The target was an ATPase from Actinomycetes, possibly a single domain of the full protein. Its binding site combined largely nonpolar strands and neighboring loops with helices, among them a long C-terminal helix bearing both hydrophobic and acidic side chains.

Target sequence: MTTTGFDYVITRTLEAPVEQVWAAWTRADRYAQWANAEEVVLDVRPGGAWSSVMVIPGGTRVPLSGRYTEVVENKRLVIGMNVPGREELAIMTLDLAADGDQTRITLSQTLGSVEERDQSEFGSNMLLDGLTAFLSAA

Starting design, a three-helix minibinder of 69 residues: LAGLTEEERDRRFRAYGSAGTFFSFGLEPNADTELARYLREAREFLERELSPEVREEFLRWLERRARRR

All structures and changes in binding described here came from computation, not experiment. Each variant was compared with the parent sequence, meaning the best design up to that point.

## Ala66Arg

The replacement Ala66Arg was computed to be strongly unfavorable. In the binder's third helix, Ala66 had rested against target Phe134, whereas the variant could not be placed reliably. A long, charged side chain probably did not fit where a methyl group had met an aromatic ring.

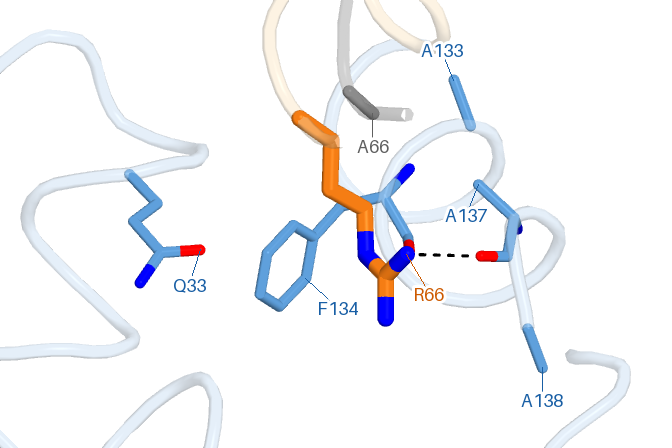
Ala66Arg, with the old side chain in gray, the new one in orange, and target residues including Ala133, Phe134 and Ala137 in blue. The close-ups each come from a single predicted structure, whose polar contacts are dashed; the text counts only contacts that most of the models share.

## Phe25Met and Leu59Lys

With Phe25Met and Leu59Lys, the design was predicted to bind worse. Phe25, in the binder's first helix, had contacted target Met81, Ala90 and Met92, while Leu59, in its third, lay against target Asp129. The new arrangement was uncertain, and losing either the ring or the leucine could have been responsible.

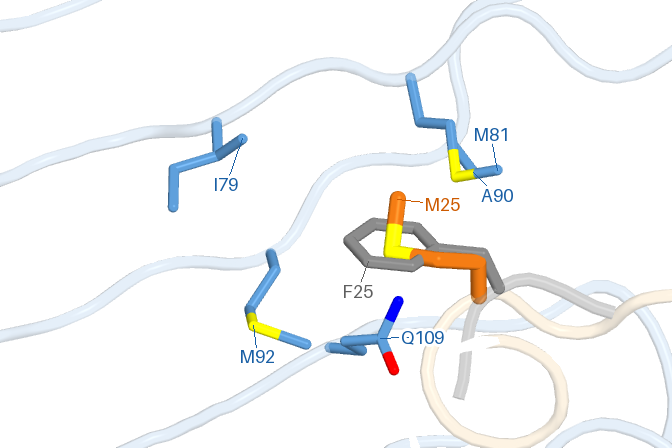
Phe25Met among target Met81, Ala90 and Met92.

## Leu59Asn

The calculation disfavored Leu59Asn. No dependable model showed what became of the leucine's contact with target Asp129, but the shorter, polar asparagine may have covered that part of the helix less well.

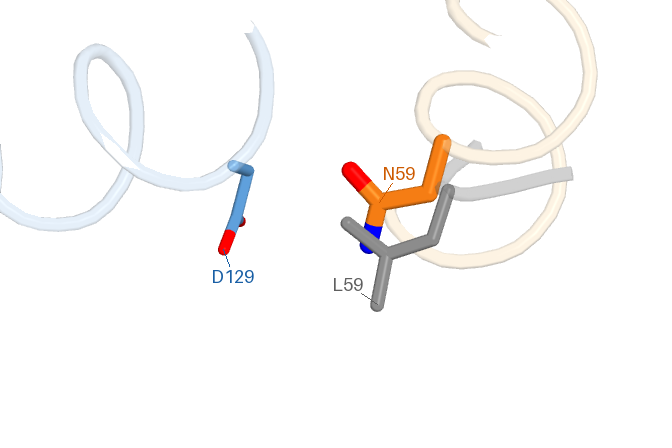
Leu59Asn beside target Asp129.

## Thr21Gln and Leu46Ile

Thr21Gln together with Leu46Ile made the modelled interaction much weaker. Binder Thr21, in the first helix, had touched target Met54, and binder Leu46, in the second, had met target Phe122 and Met126. Glutamine's length or isoleucine's branching might have disturbed this packing, although the variant's position remained unresolved.

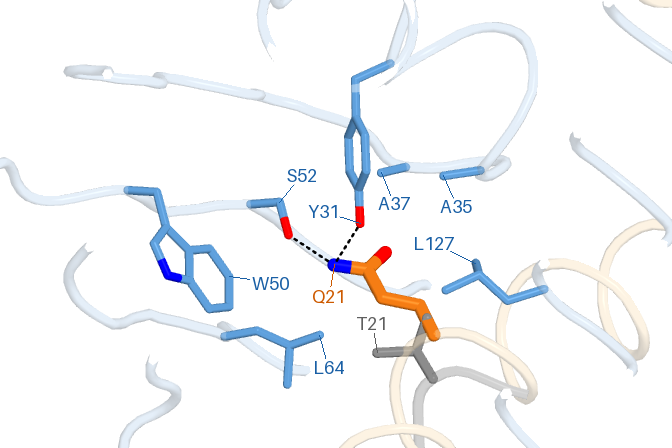
Thr21Gln with target Ala35, Trp50, Leu64 and Leu127.

## Gly20Thr

The Gly20Thr variant was predicted to bind far worse. This first-helix glycine had only grazed target Gly123, Met126 and Leu127. The variant gave no trustworthy complex, but the result suggested that the two helices approached too closely to admit a branched side chain.

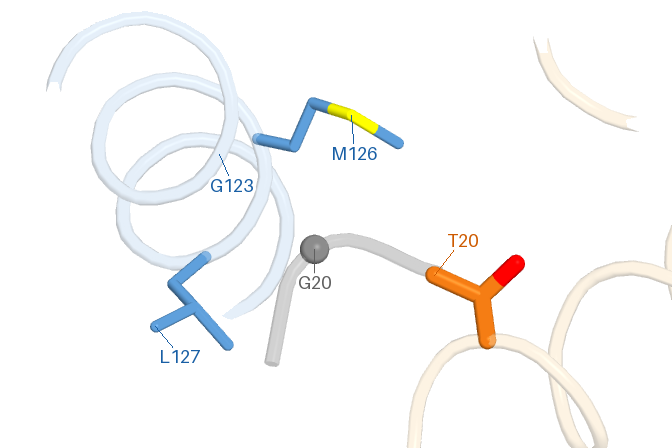
Gly20Thr laid onto the parent's pose, near target Gly123, Met126 and Leu127.

## Phe22Tyr and Glu63Asp

The modelled interface deteriorated sharply with Phe22Tyr and Glu63Asp. Binder Phe22, in the first helix, had lain against target Met54 and Val62, and binder Glu63, in the third, against target Ala133. Burying a hydroxyl or shortening the acidic side chain could have been costly, but no reliable structure distinguished these explanations.

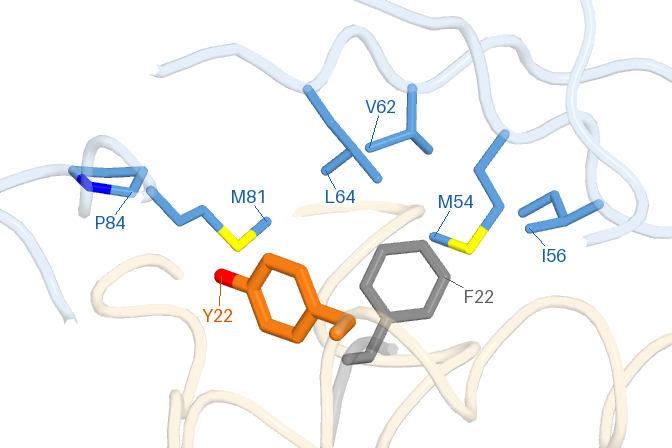
Phe22Tyr among target Met54, Ile56, Val62 and Leu64.

## Glu34Met and Leu59Tyr

Combining Glu34Met with Leu59Tyr was heavily disfavored by the calculation. Methionine could not reproduce the hydrogen bond from Glu34, in the binder's second helix, to target Thr60, and tyrosine was bulkier than the leucine beside target Asp129. With the new geometry uncertain, neither could be singled out.

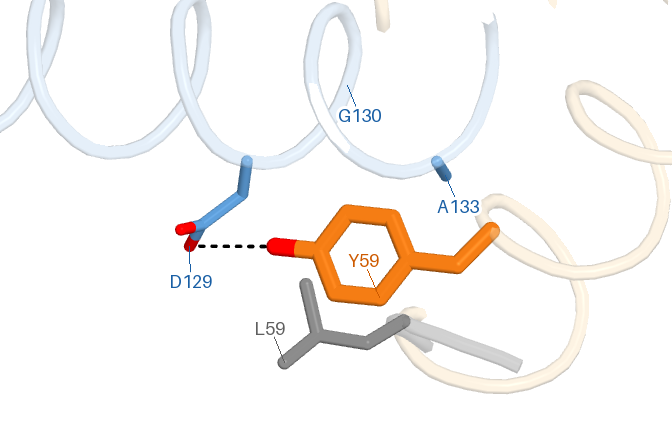
Leu59Tyr near target Asp129, Gly130 and Ala133.

## Phe22Lys and Leu27Val

Phe22Lys and Leu27Val were jointly computed to be highly unfavorable. Binder Phe22 had covered target Met54 and Val62, while Leu27, in the following loop, had reached target Met81 and Val83. No clear binding mode emerged, but adding charge at one nonpolar patch and shortening the reach to another were both plausible penalties.

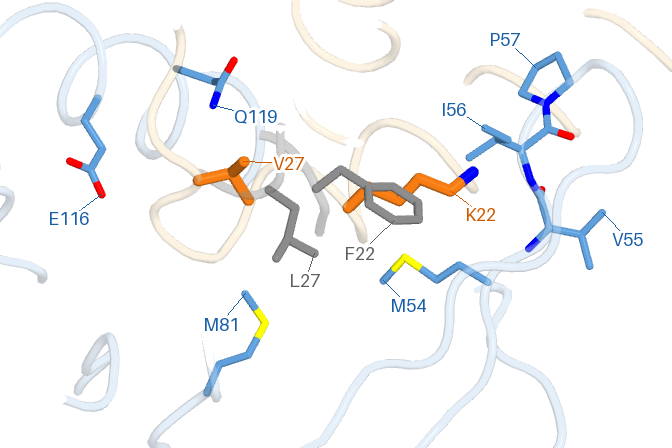
Phe22Lys and Leu27Val with target Met54, Ile56, Met81 and Gln119.

## Ala15Trp

After Ala15Trp, the modelled interaction became far weaker. The alanine, in the binder's first helix, had made only glancing contact with target Pro57. The large indole may have lacked room, although the complex was too uncertain to show this.

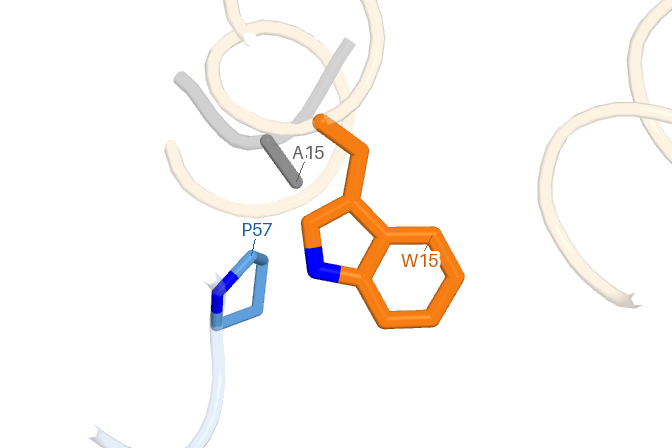
Ala15Trp beside target Pro57.

## Tyr16Ile and Arg55Tyr

The variant carrying Tyr16Ile and Arg55Tyr was predicted to bind far better and became the parent sequence. In the binder's third helix, Arg55 had formed a salt bridge with target Asp129 but also sat near the like charge of target Arg12. Tyr55 hydrogen-bonded to Asp129 and lay against both it and target Met126, plausibly adding packing while removing repulsion. At position 16 of the first helix, isoleucine merely brushed Met126, as tyrosine had.

The binder also shifted. Its Ser18 exchanged a hydrogen bond to target Asn36 for one to the backbone of target Val55. Its Thr21 gained a hydrogen bond to the backbone of target Ala35 and contact with target Leu127, while its Ser24 backbone lost bonds to target Gln109 and Ser120. Neither replacement could be credited alone.

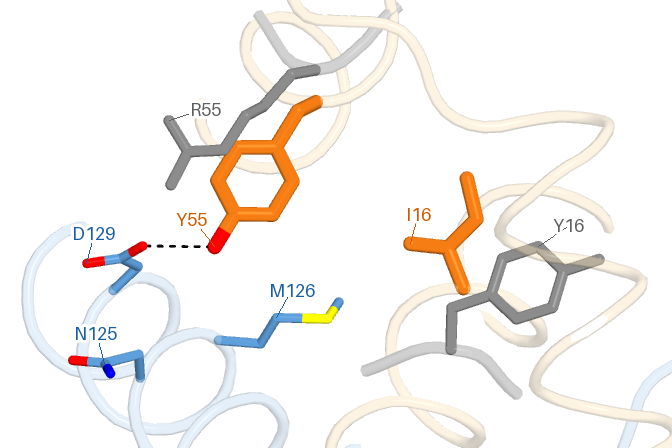
Arg55Tyr and Tyr16Ile, with the old binder laid onto the new pose, near target Asn125, Met126 and Asp129.

## Glu28Asp

Glu28Asp was favored by the calculation and carried forward. Both acids at this binder loop position lay against the similarly charged target Glu116, and the replacement lost a backbone hydrogen bond to it. However, binder Pro29 gained contact with target Gln119, so the shorter side chain may have let the loop settle better despite the remaining repulsion.

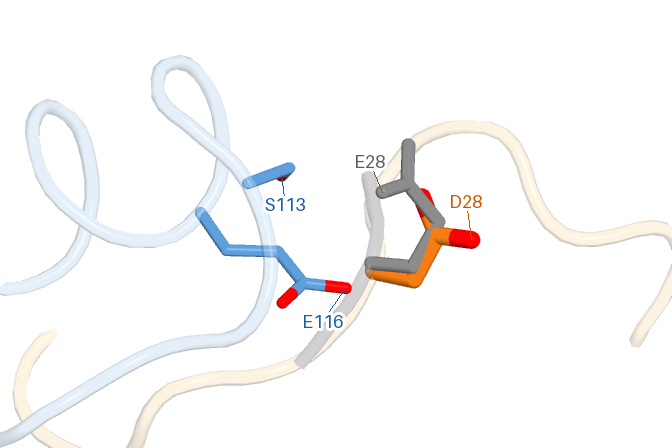
Glu28Asp near target Ser113 and Glu116.

## Tyr38Glu

Tyr38Glu left predicted binding about the same and was not retained. The tyrosine, in the binder's second helix, had covered target Ile56, Thr60 and Val62, and glutamate kept the latter two. A new hydrogen bond from binder Ser18 to the backbone of target Asn36 may have offset the loss.

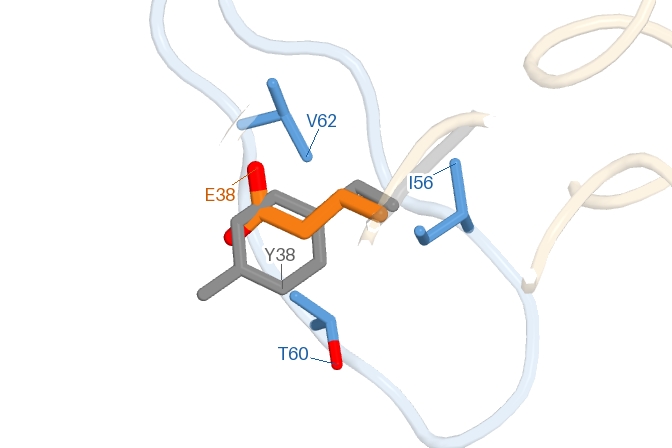
Tyr38Glu beside target Ile56, Thr60 and Val62.

## Leu59Asn in a different background

Introduced into the updated parent sequence, Leu59Asn weakened the modelled interaction. Leucine had rested on target Asp129 and Ala133, whereas asparagine only skimmed these residues and Gly130. Binder Leu46 gained contact with target Phe122, apparently too little to compensate for looser packing between the helices.

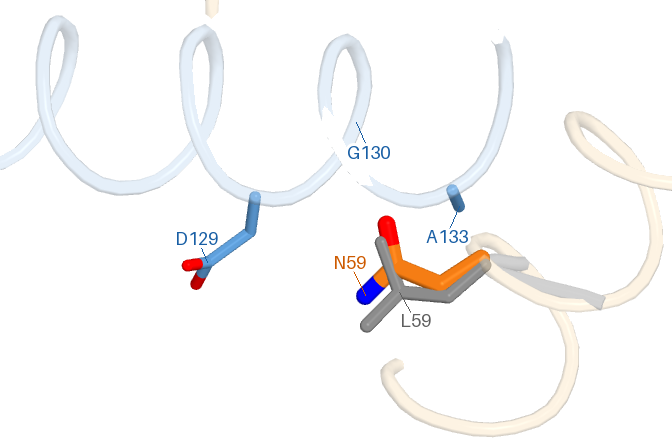
Leu59Asn with target Asp129, Gly130 and Ala133.

## Ser18Leu

Ser18Leu was computed to be unfavorable. This first-helix position traded its hydrogen bond to the backbone of target Val55 for packing against target Met54 and Val55. Elsewhere, the backbone of binder Gly26 gained a bond to target Ser120, and binder Thr21 lost packing against target Ala35. The small hydroxyl thus seemed more useful than added nonpolar surface.

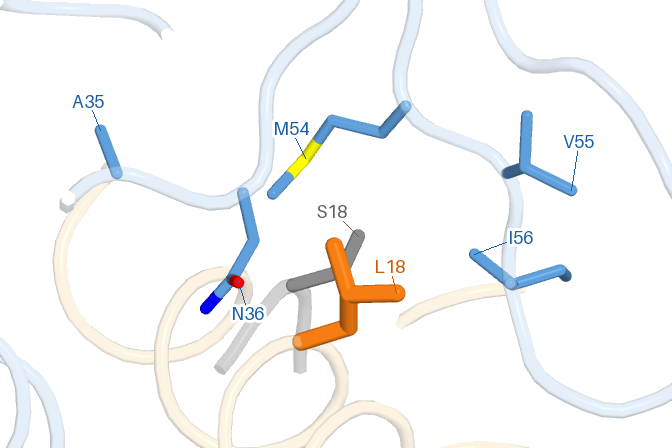
Ser18Leu among target Asn36, Met54 and Val55.

## Phe23Leu

The modelled interface improved with Phe23Leu, which entered the parent sequence. In the first helix, leucine preserved the ring's contacts with target Gln119 and Phe122. Binder Arg43 gained a salt bridge to target Glu115 and a hydrogen bond to Gln119, and binder Ser18 bonded to the backbone of target Asn36, although binder Leu59 lost contact with target Ala133. The smaller side chain may have allowed these polar partners to approach.

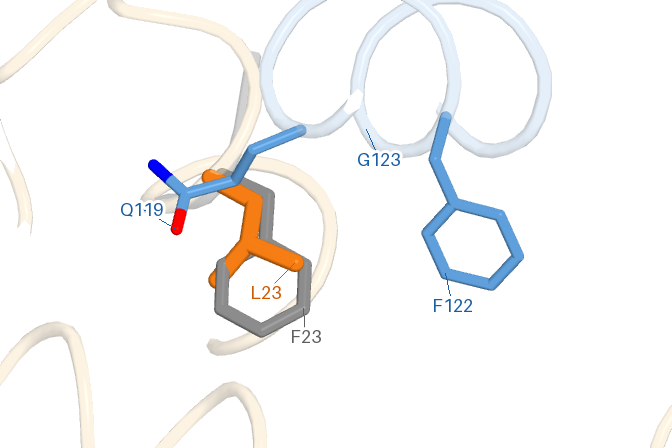
Phe23Leu beside target Gln119, Phe122 and Gly123.

## Tyr38Phe

Tyr38Phe was computed to be roughly neutral, so the tyrosine stayed. Either ring covered target Ile56, Thr60 and Val62, suggesting that the hydroxyl contributed little.

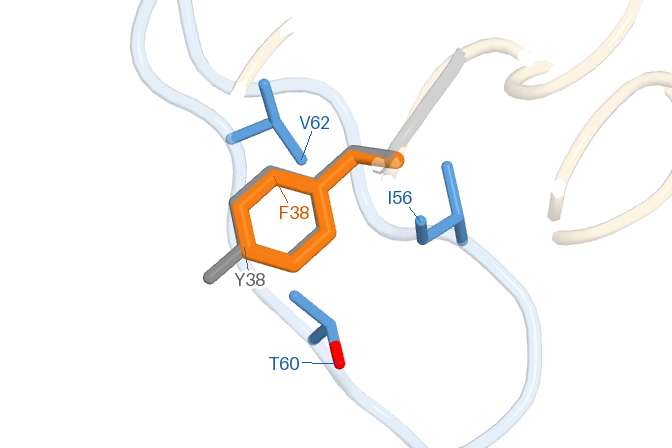
Tyr38Phe with target Ile56, Thr60 and Val62.

## The resulting design and the target's preferences

The best design carried Tyr16Ile, Phe23Leu, Glu28Asp and Arg55Tyr. Its interface was modelled with confidence, and it was predicted to bind far better than the starting design.

Final sequence: LAGLTEEERDRRFRAIGSAGTFLSFGLDPNADTELARYLREAREFLERELSPEVYEEFLRWLERRARRR

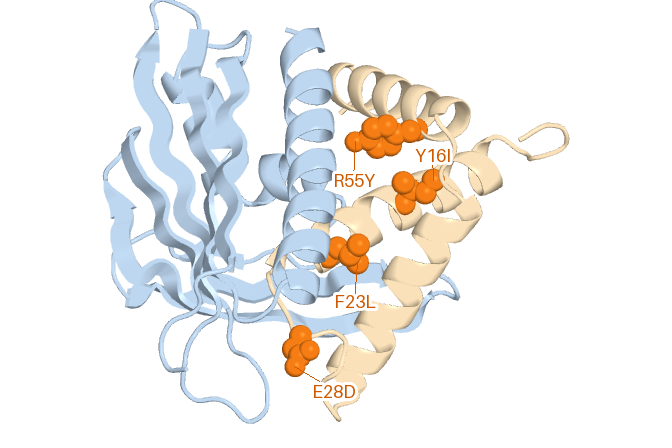
The whole final complex, with the target in pale blue, the binder in pale orange, and side chains that differ from the start as orange spheres.

The predictions favored a binder whose first helix and adjoining loop presented Phe22, Phe25 and Leu27 to the nonpolar surface around target Met54, Val62 and Met81, although these positions were changed only in paired replacements. Nearby, they preferred small binder residues: Ala15, Gly20 and a hydrogen-bonding Ser18. Leucine was favored over phenylalanine at binder position 23, and aspartate over glutamate at 28. Along the target's C-terminal helix, the preferred binder offered Tyr55 (introduced together with Ile16) for packing and hydrogen bonding, a nonpolar Leu59 and a compact Ala66.

Binder position 38 tolerated both an acid and a plain aromatic ring. The calculations argued against bulky replacements at binder positions 15, 18, 20 and 66, and against a short polar side chain at 59.